Biochemist: One lysine stands out at this site, projecting from a helix with binder loops gathered around it. The target is a DNA/RNA non-specific endonuclease from an Acetobacteraceae bacterium, and the binder is a nanobody, numbered sequentially along its chain.

The target sequence is MKRFLLLVALFPSFAFAESCPALFLNGKEPTTEKPSVTLCQEAYAVGFSKEMKEPIWSAEHLTRKSVMEAQALHGREAFHEDIKISSEYQAMLADYKGSGWARGHMTPSGDMPNKSARMECFALTNIVPQDMKMNSGVWNALEQKTRTEAKKSGDIYVVTGPAYLSDKGVIGYSKLSIPSHIWKAVYNVKQGKSYAVICENQAESQCKREPVSDLEKEIGVKVFS

The starting nanobody is QVQLVESVGGLVQPGDSLRLSCAASGPNIDLDDFAWFRQVPGKEREFVSHINFLGSTKYADSVEGRFTISRDSAKRTVYLQMNTLAPEDTAAYYCAARRMDRRVVRNPDDYDSWGQGTLVTVSS

How do they meet?

Structural biologist: Every structure and binding outcome here comes from computation, with nothing measured. That lysine is the target's K145. The binder's D33 and D101 form salt bridges with it, the backbones of L31 and R99 hydrogen bond to it, and F53 lies against it. CDR3 sits on the same helix, while CDR1 and CDR2 also reach neighbouring target strands. This design is our first baseline.

Biochemist: What happens with L54G and S56D in CDR2, plus R99S and D101G in CDR3?

Structural biologist: Predicted affinity falls sharply, and the model cannot place the variant reliably. In the baseline, L54 rests on the target's E149 and Y195, S56 hydrogen bonds to K152, R99 touches A141, and D101 holds K145 and T148. Glycine removes the side chains at 54 and 101, a plausible cost, though no single mutation can be blamed.

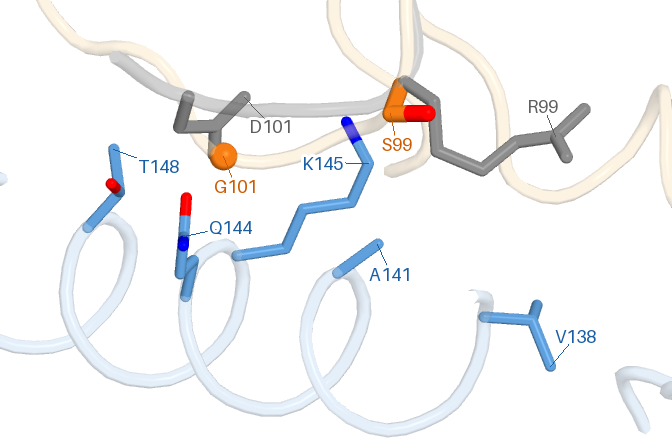
D101G and R99S overlaid on the baseline pose near target A141, K145 and T148, with old side chains gray, new ones orange and target residues blue. Here and below, any dashes link polar atoms that lie close in one sampled model; the text counts only contacts that most of the models share.

Biochemist: And N28I, L31I, F53M and D101T?

Structural biologist: This is expected to be a much weaker binder, with no dependable pose. Isoleucine cannot make the side-chain hydrogen bonds that N28 offers the target backbone at S205 and C207, and threonine lacks the charge that pairs D101 with K145. The nonpolar contacts of L31 with V197 and F53 with Y195 may suffer too.

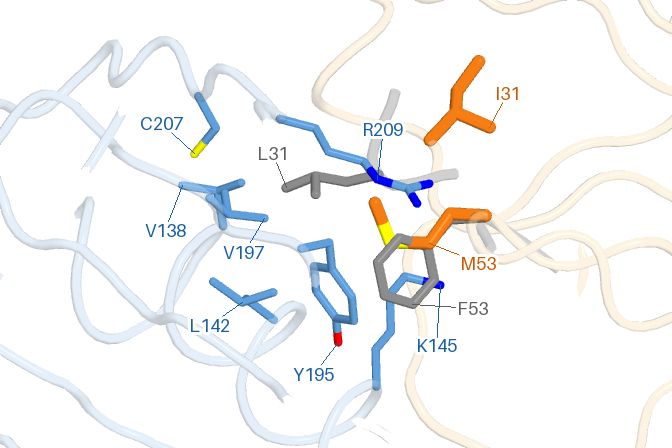
F53M and L31I overlaid on the baseline pose near target K145, Y195, V197 and C207.

Biochemist: How about N28L, R99W, M100T and D101L?

Structural biologist: Predicted affinity decreases greatly, and the binder's position is again uncertain. R99 and M100 originally lie against the target's A141, and their replacements change shape considerably. Leucines at 28 and 101 also give up polar bonds to the target, which greasy side chains probably cannot make up for.

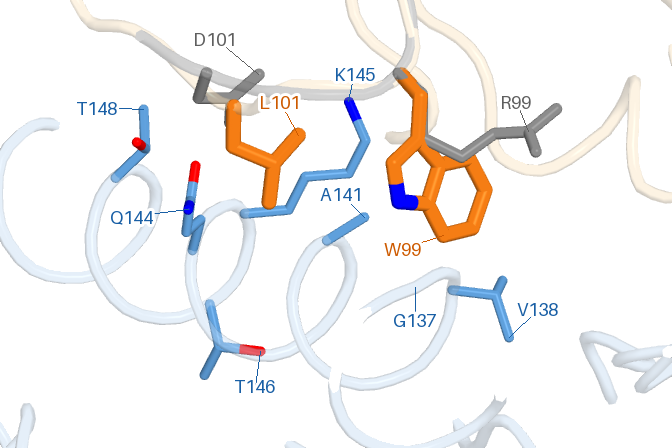
D101L and R99W overlaid on the baseline pose near target A141, K145 and T148.

Biochemist: What do F53W, S56E, R99L and M100L do?

Structural biologist: The variant is predicted to bind more tightly and becomes the baseline, with all four mutations. W53 keeps the phenylalanine's contacts with target K145 and Y195 and its backbone bond to R209, while the larger ring also packs against L142, V197 and R209. E56 turns a hydrogen bond with K152 into a salt bridge. Both leucines keep their predecessors' contacts at A141. In CDR1, P27 now meets the target's Q206, and D30 leans on R209 and bonds to its backbone. Fuller packing and charge pairing are likely reasons, but their shares are unknown.

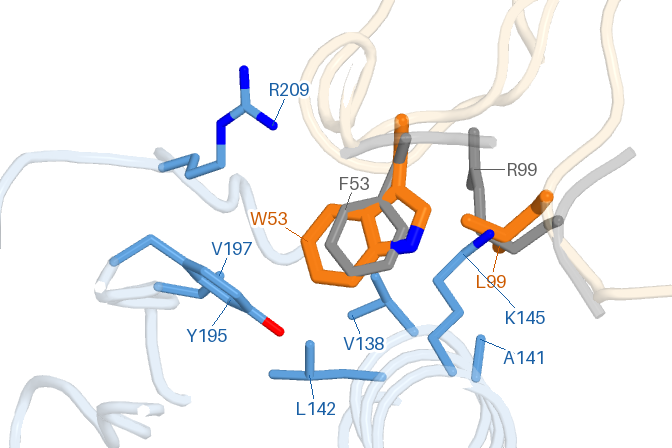
F53W and R99L with target A141, L142, K145, Y195, V197 and R209.

Biochemist: From there, what about P27Y and D30N in CDR1?

Structural biologist: Predicted affinity decreases, so the baseline stays. Y27 touches the target's Q206 much as proline did. N30, however, loses the aspartate's hold on R209 and only grazes C207 and K208, and the binder's N28 stops packing against C207. A negative charge may suit this basic stretch, although losing proline's stiffness could also matter.

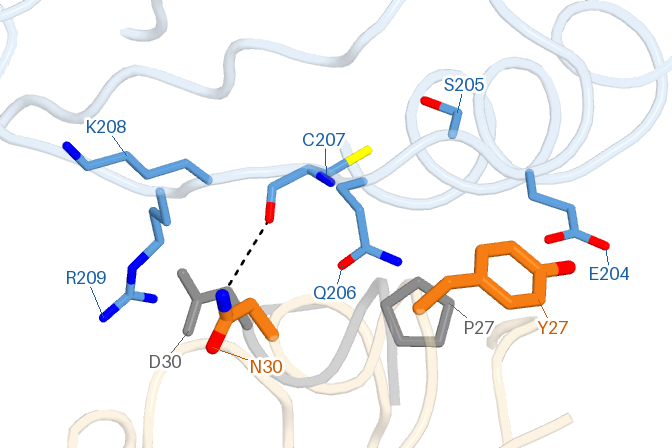
P27Y and D30N beside target Q206, C207, K208 and R209.

Biochemist: And R98L with L99R in CDR3?

Structural biologist: Predicted affinity is essentially unchanged, and neither mutation is kept. Position 98 has no lasting target contact either way. Arginine at 99 touches A141 and bonds to K145 through its backbone, just like leucine. E56 gains a hydrogen bond to the target's Q191, while P27, N28 and D30 each lose some contact. Position 99 appears to accept either side chain.

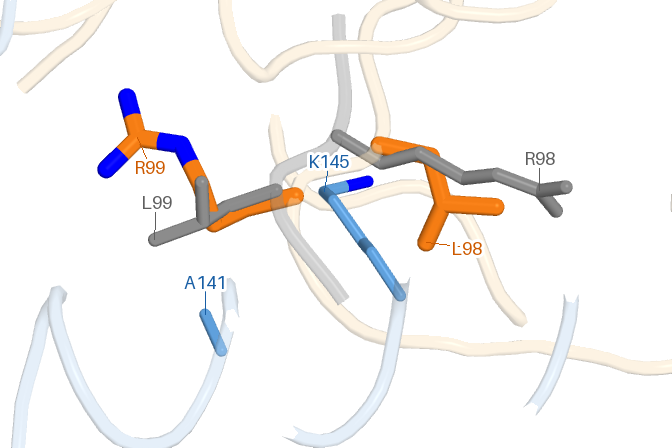
L99R and R98L with target A141 and K145.

Biochemist: What comes of D30Y, N52T, L99E and L100I?

Structural biologist: The predicted effect is strongly negative, with no trustworthy pose. Tyrosine replaces the aspartate that held the target's R209, and glutamate brings a charge to where L99 met the nonpolar A141. Residue 100 also faced A141, while N52 only brushed K152. The first two changes look the most disruptive, but that is inference.

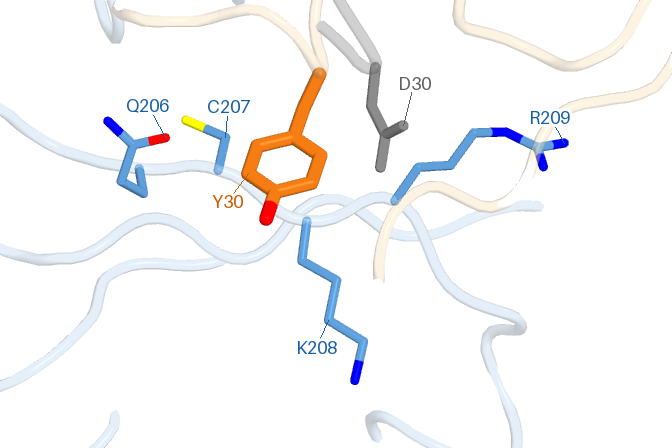
D30Y near target Q206, C207, K208 and R209.

Biochemist: Then D30F, L31F, D33H and E56L?

Structural biologist: It is predicted to bind far more weakly, and no convincing arrangement emerges. The variant removes the acids that faced the target's R209, K145 and K152, and enlarges residue 31 against V197 and C207. Losing so much charge complementarity could well account for the result.

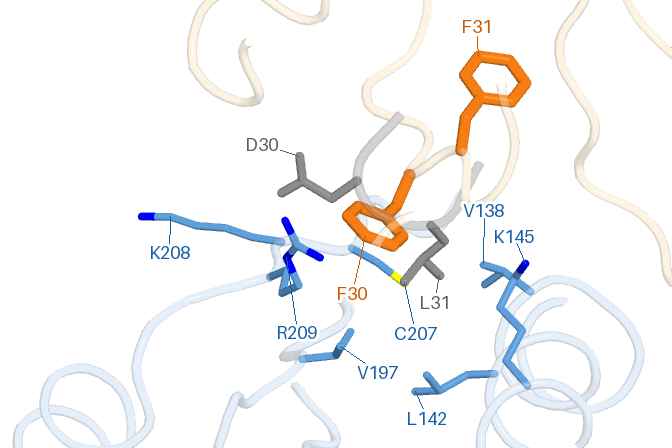
D30F and L31F overlaid on the baseline pose near target K145, V197, C207 and R209.

Biochemist: What if L31F is paired with W53F?

Structural biologist: Predicted affinity falls a long way. F31 keeps the backbone bond to the target's K145 and still touches C207, but loses V197. F53 retreats to its original contacts, no longer packing against L142, V197 or R209. The P27 contact with Q206 and the D30 bond to R209 also go. Neither residue now covers V197, which suggests that leucine and tryptophan fit this patch better together.

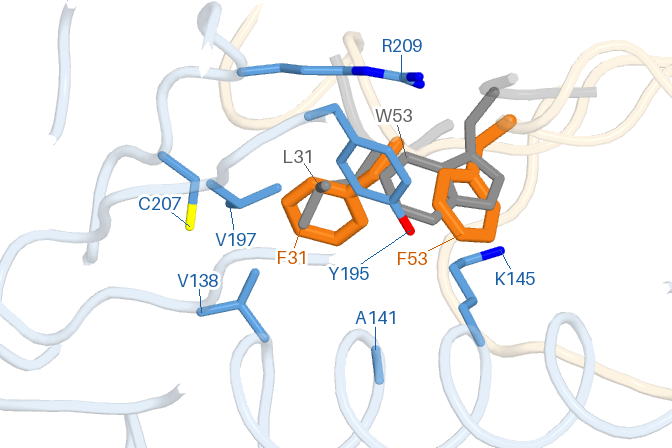
L31F and W53F with target K145, Y195, V197, C207 and R209.

Biochemist: How do N52G and L99V fare?

Structural biologist: That variant is expected to be a weaker binder. G52 loses the asparagine's faint touch on the target's K152. V99 retains the backbone bond to K145 but no longer reaches A141. Valine may be too short where both leucine and arginine make contact, though glycine could also loosen CDR2.

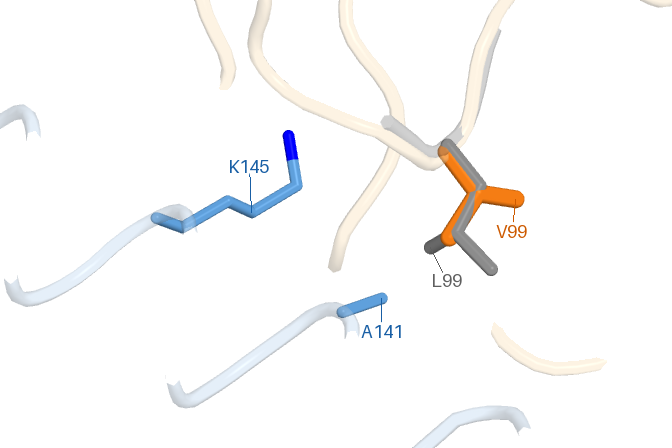
L99V beside target A141 and K145.

Biochemist: And N28S with D30W?

Structural biologist: Predicted affinity decreases steeply. The shorter S28 loses the bonds to the target backbone at S205 and C207, and only skims V138 and S205. W30 lies against C207 and K208 instead of holding R209. The binder's P27, W53 and L54 also lose their packing against Q206, R209 and E149, respectively. New bulk seems a poor trade for those hydrogen bonds.

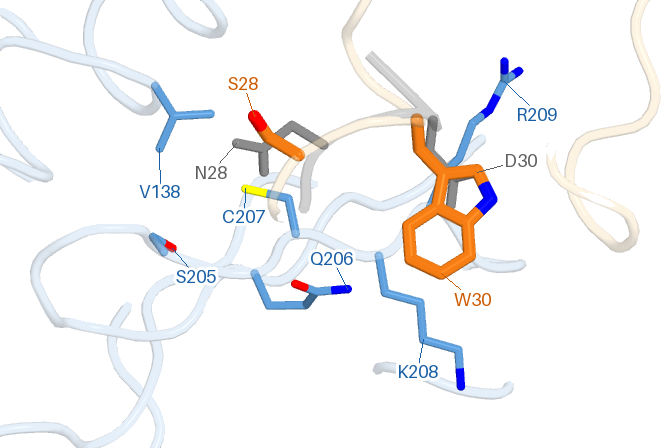
D30W and N28S with target V138, S205, C207, K208 and R209.

Biochemist: What about N28F with L31F?

Structural biologist: The pair is predicted to bind much more weakly. Here F31 actually broadens its contacts, adding the target's V138, L142 and C199 to V197 and C207. But F28 keeps only V138 and loses the hydrogen bonds, while P27 leaves Q206 and D30 stops packing against R209. Extra nonpolar contact apparently cannot compensate for a less well anchored CDR1.

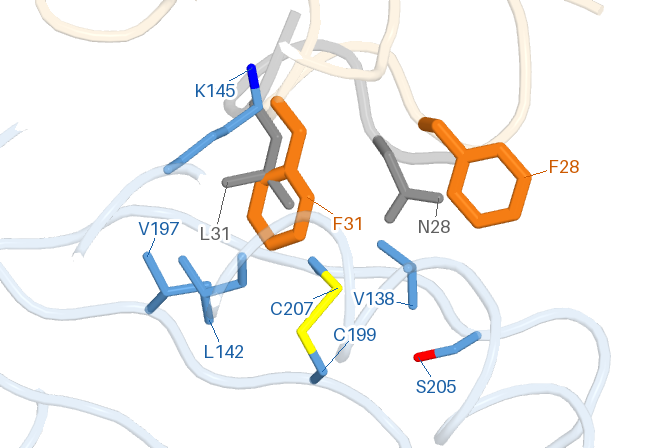
L31F and N28F with target V138, L142, V197, C199, S205 and C207.

Biochemist: What is the effect of P27H and L54W?

Structural biologist: The predicted effect is negative, and large. H27 has only a slight hold on the target's Q206, where proline packed, and W54 meets E149 and Y195 just as leucine did. Such small contact changes do not explain the size of the drop.

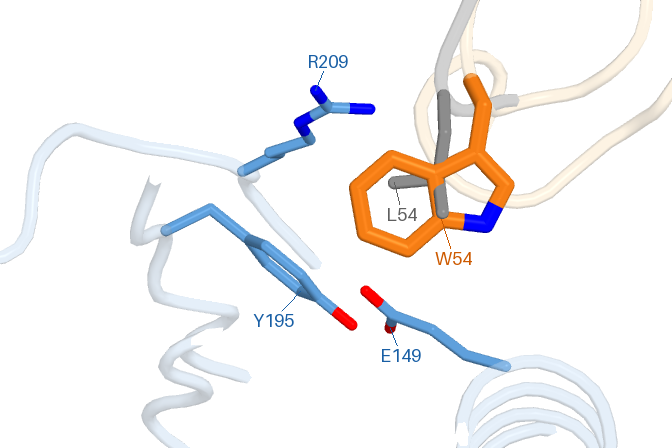
L54W beside target E149, Y195 and R209.

Biochemist: And D32I in CDR1 with R106I in CDR3?

Structural biologist: Predicted affinity rises, and both mutations join the baseline. Neither position makes steady contact with the target, before or after. Elsewhere, E56 gains a hydrogen bond to the target's Q191, while P27 and N28 stop packing against Q206 and C207. Those same shifts accompanied R98L and L99R without benefit, so the contacts do not explain the gain. An effect on loop shape is one guess.

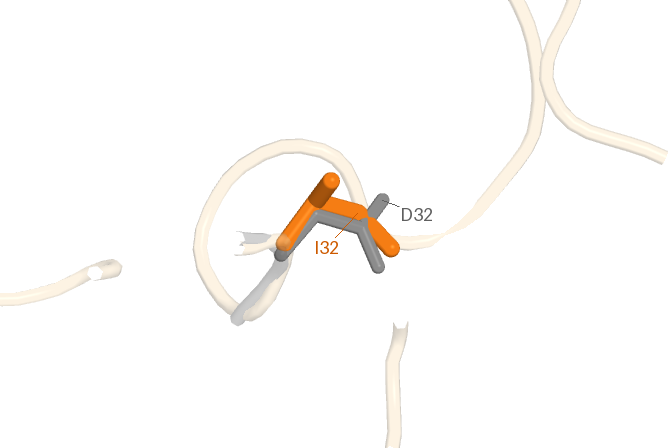
D32I, with no target residue close enough to be drawn.

Biochemist: What about N28R, D30S, L100I and D101S?

Structural biologist: A far weaker binder is expected, with no reliable pose, so the baseline stands. The variant replaces the N28 and D30 side chains that bonded to the target backbone, alters residue 100 against A141, and removes D101's charge from K145. Arginine also adds positive charge near an already basic stretch. Any of these could contribute.

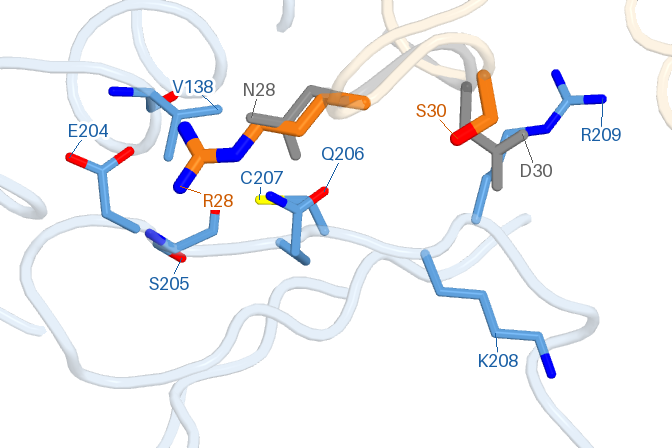
N28R and D30S overlaid on the baseline pose near target S205, C207, K208 and R209.

Biochemist: Which design comes out best overall?

Structural biologist: The one carrying D32I, F53W, S56E, R99L, M100L and R106I. It is predicted to bind much more tightly than the start, and its interface is modelled with confidence.

Its sequence is QVQLVESVGGLVQPGDSLRLSCAASGPNIDLIDFAWFRQVPGKEREFVSHINWLGETKYADSVEGRFTISRDSAKRTVYLQMNTLAPEDTAAYYCAARLLDRRVVINPDDYDSWGQGTLVTVSS

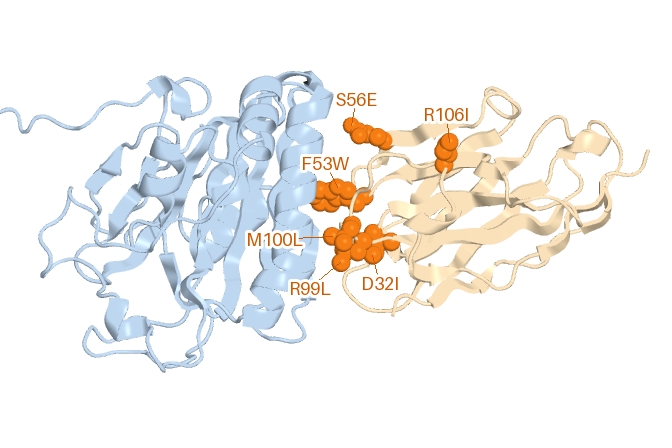
The whole final complex, with the target pale blue, the binder pale orange and side chains that differ from the start as orange spheres.

Biochemist: So what does this target want from a binder?

Structural biologist: The predictions favor surrounding the target's K145 with the acids D33 and D101 and the backbones of residues 31 and 99. They favor small polar side chains, N28 and D30, bonding to the target backbone at S205, C207 and R209. Nonpolar packing comes from L31 against V197 and C207, W53 across Y195, V197 and R209, and L54 against Y195. Positions 99 and 100 suit side chains long enough to reach A141, such as leucine. Glutamate suits 56, pairing with K152 or, in the final model, bonding to Q191. The isoleucines at 32 and 106 are favored together, for unclear reasons.

The predictions disfavor variants that strip the interface acids, replace N28 or P27, or put aromatic rings at 30, 31 or 54. Because every variant changes several residues, these preferences are inferred from combinations.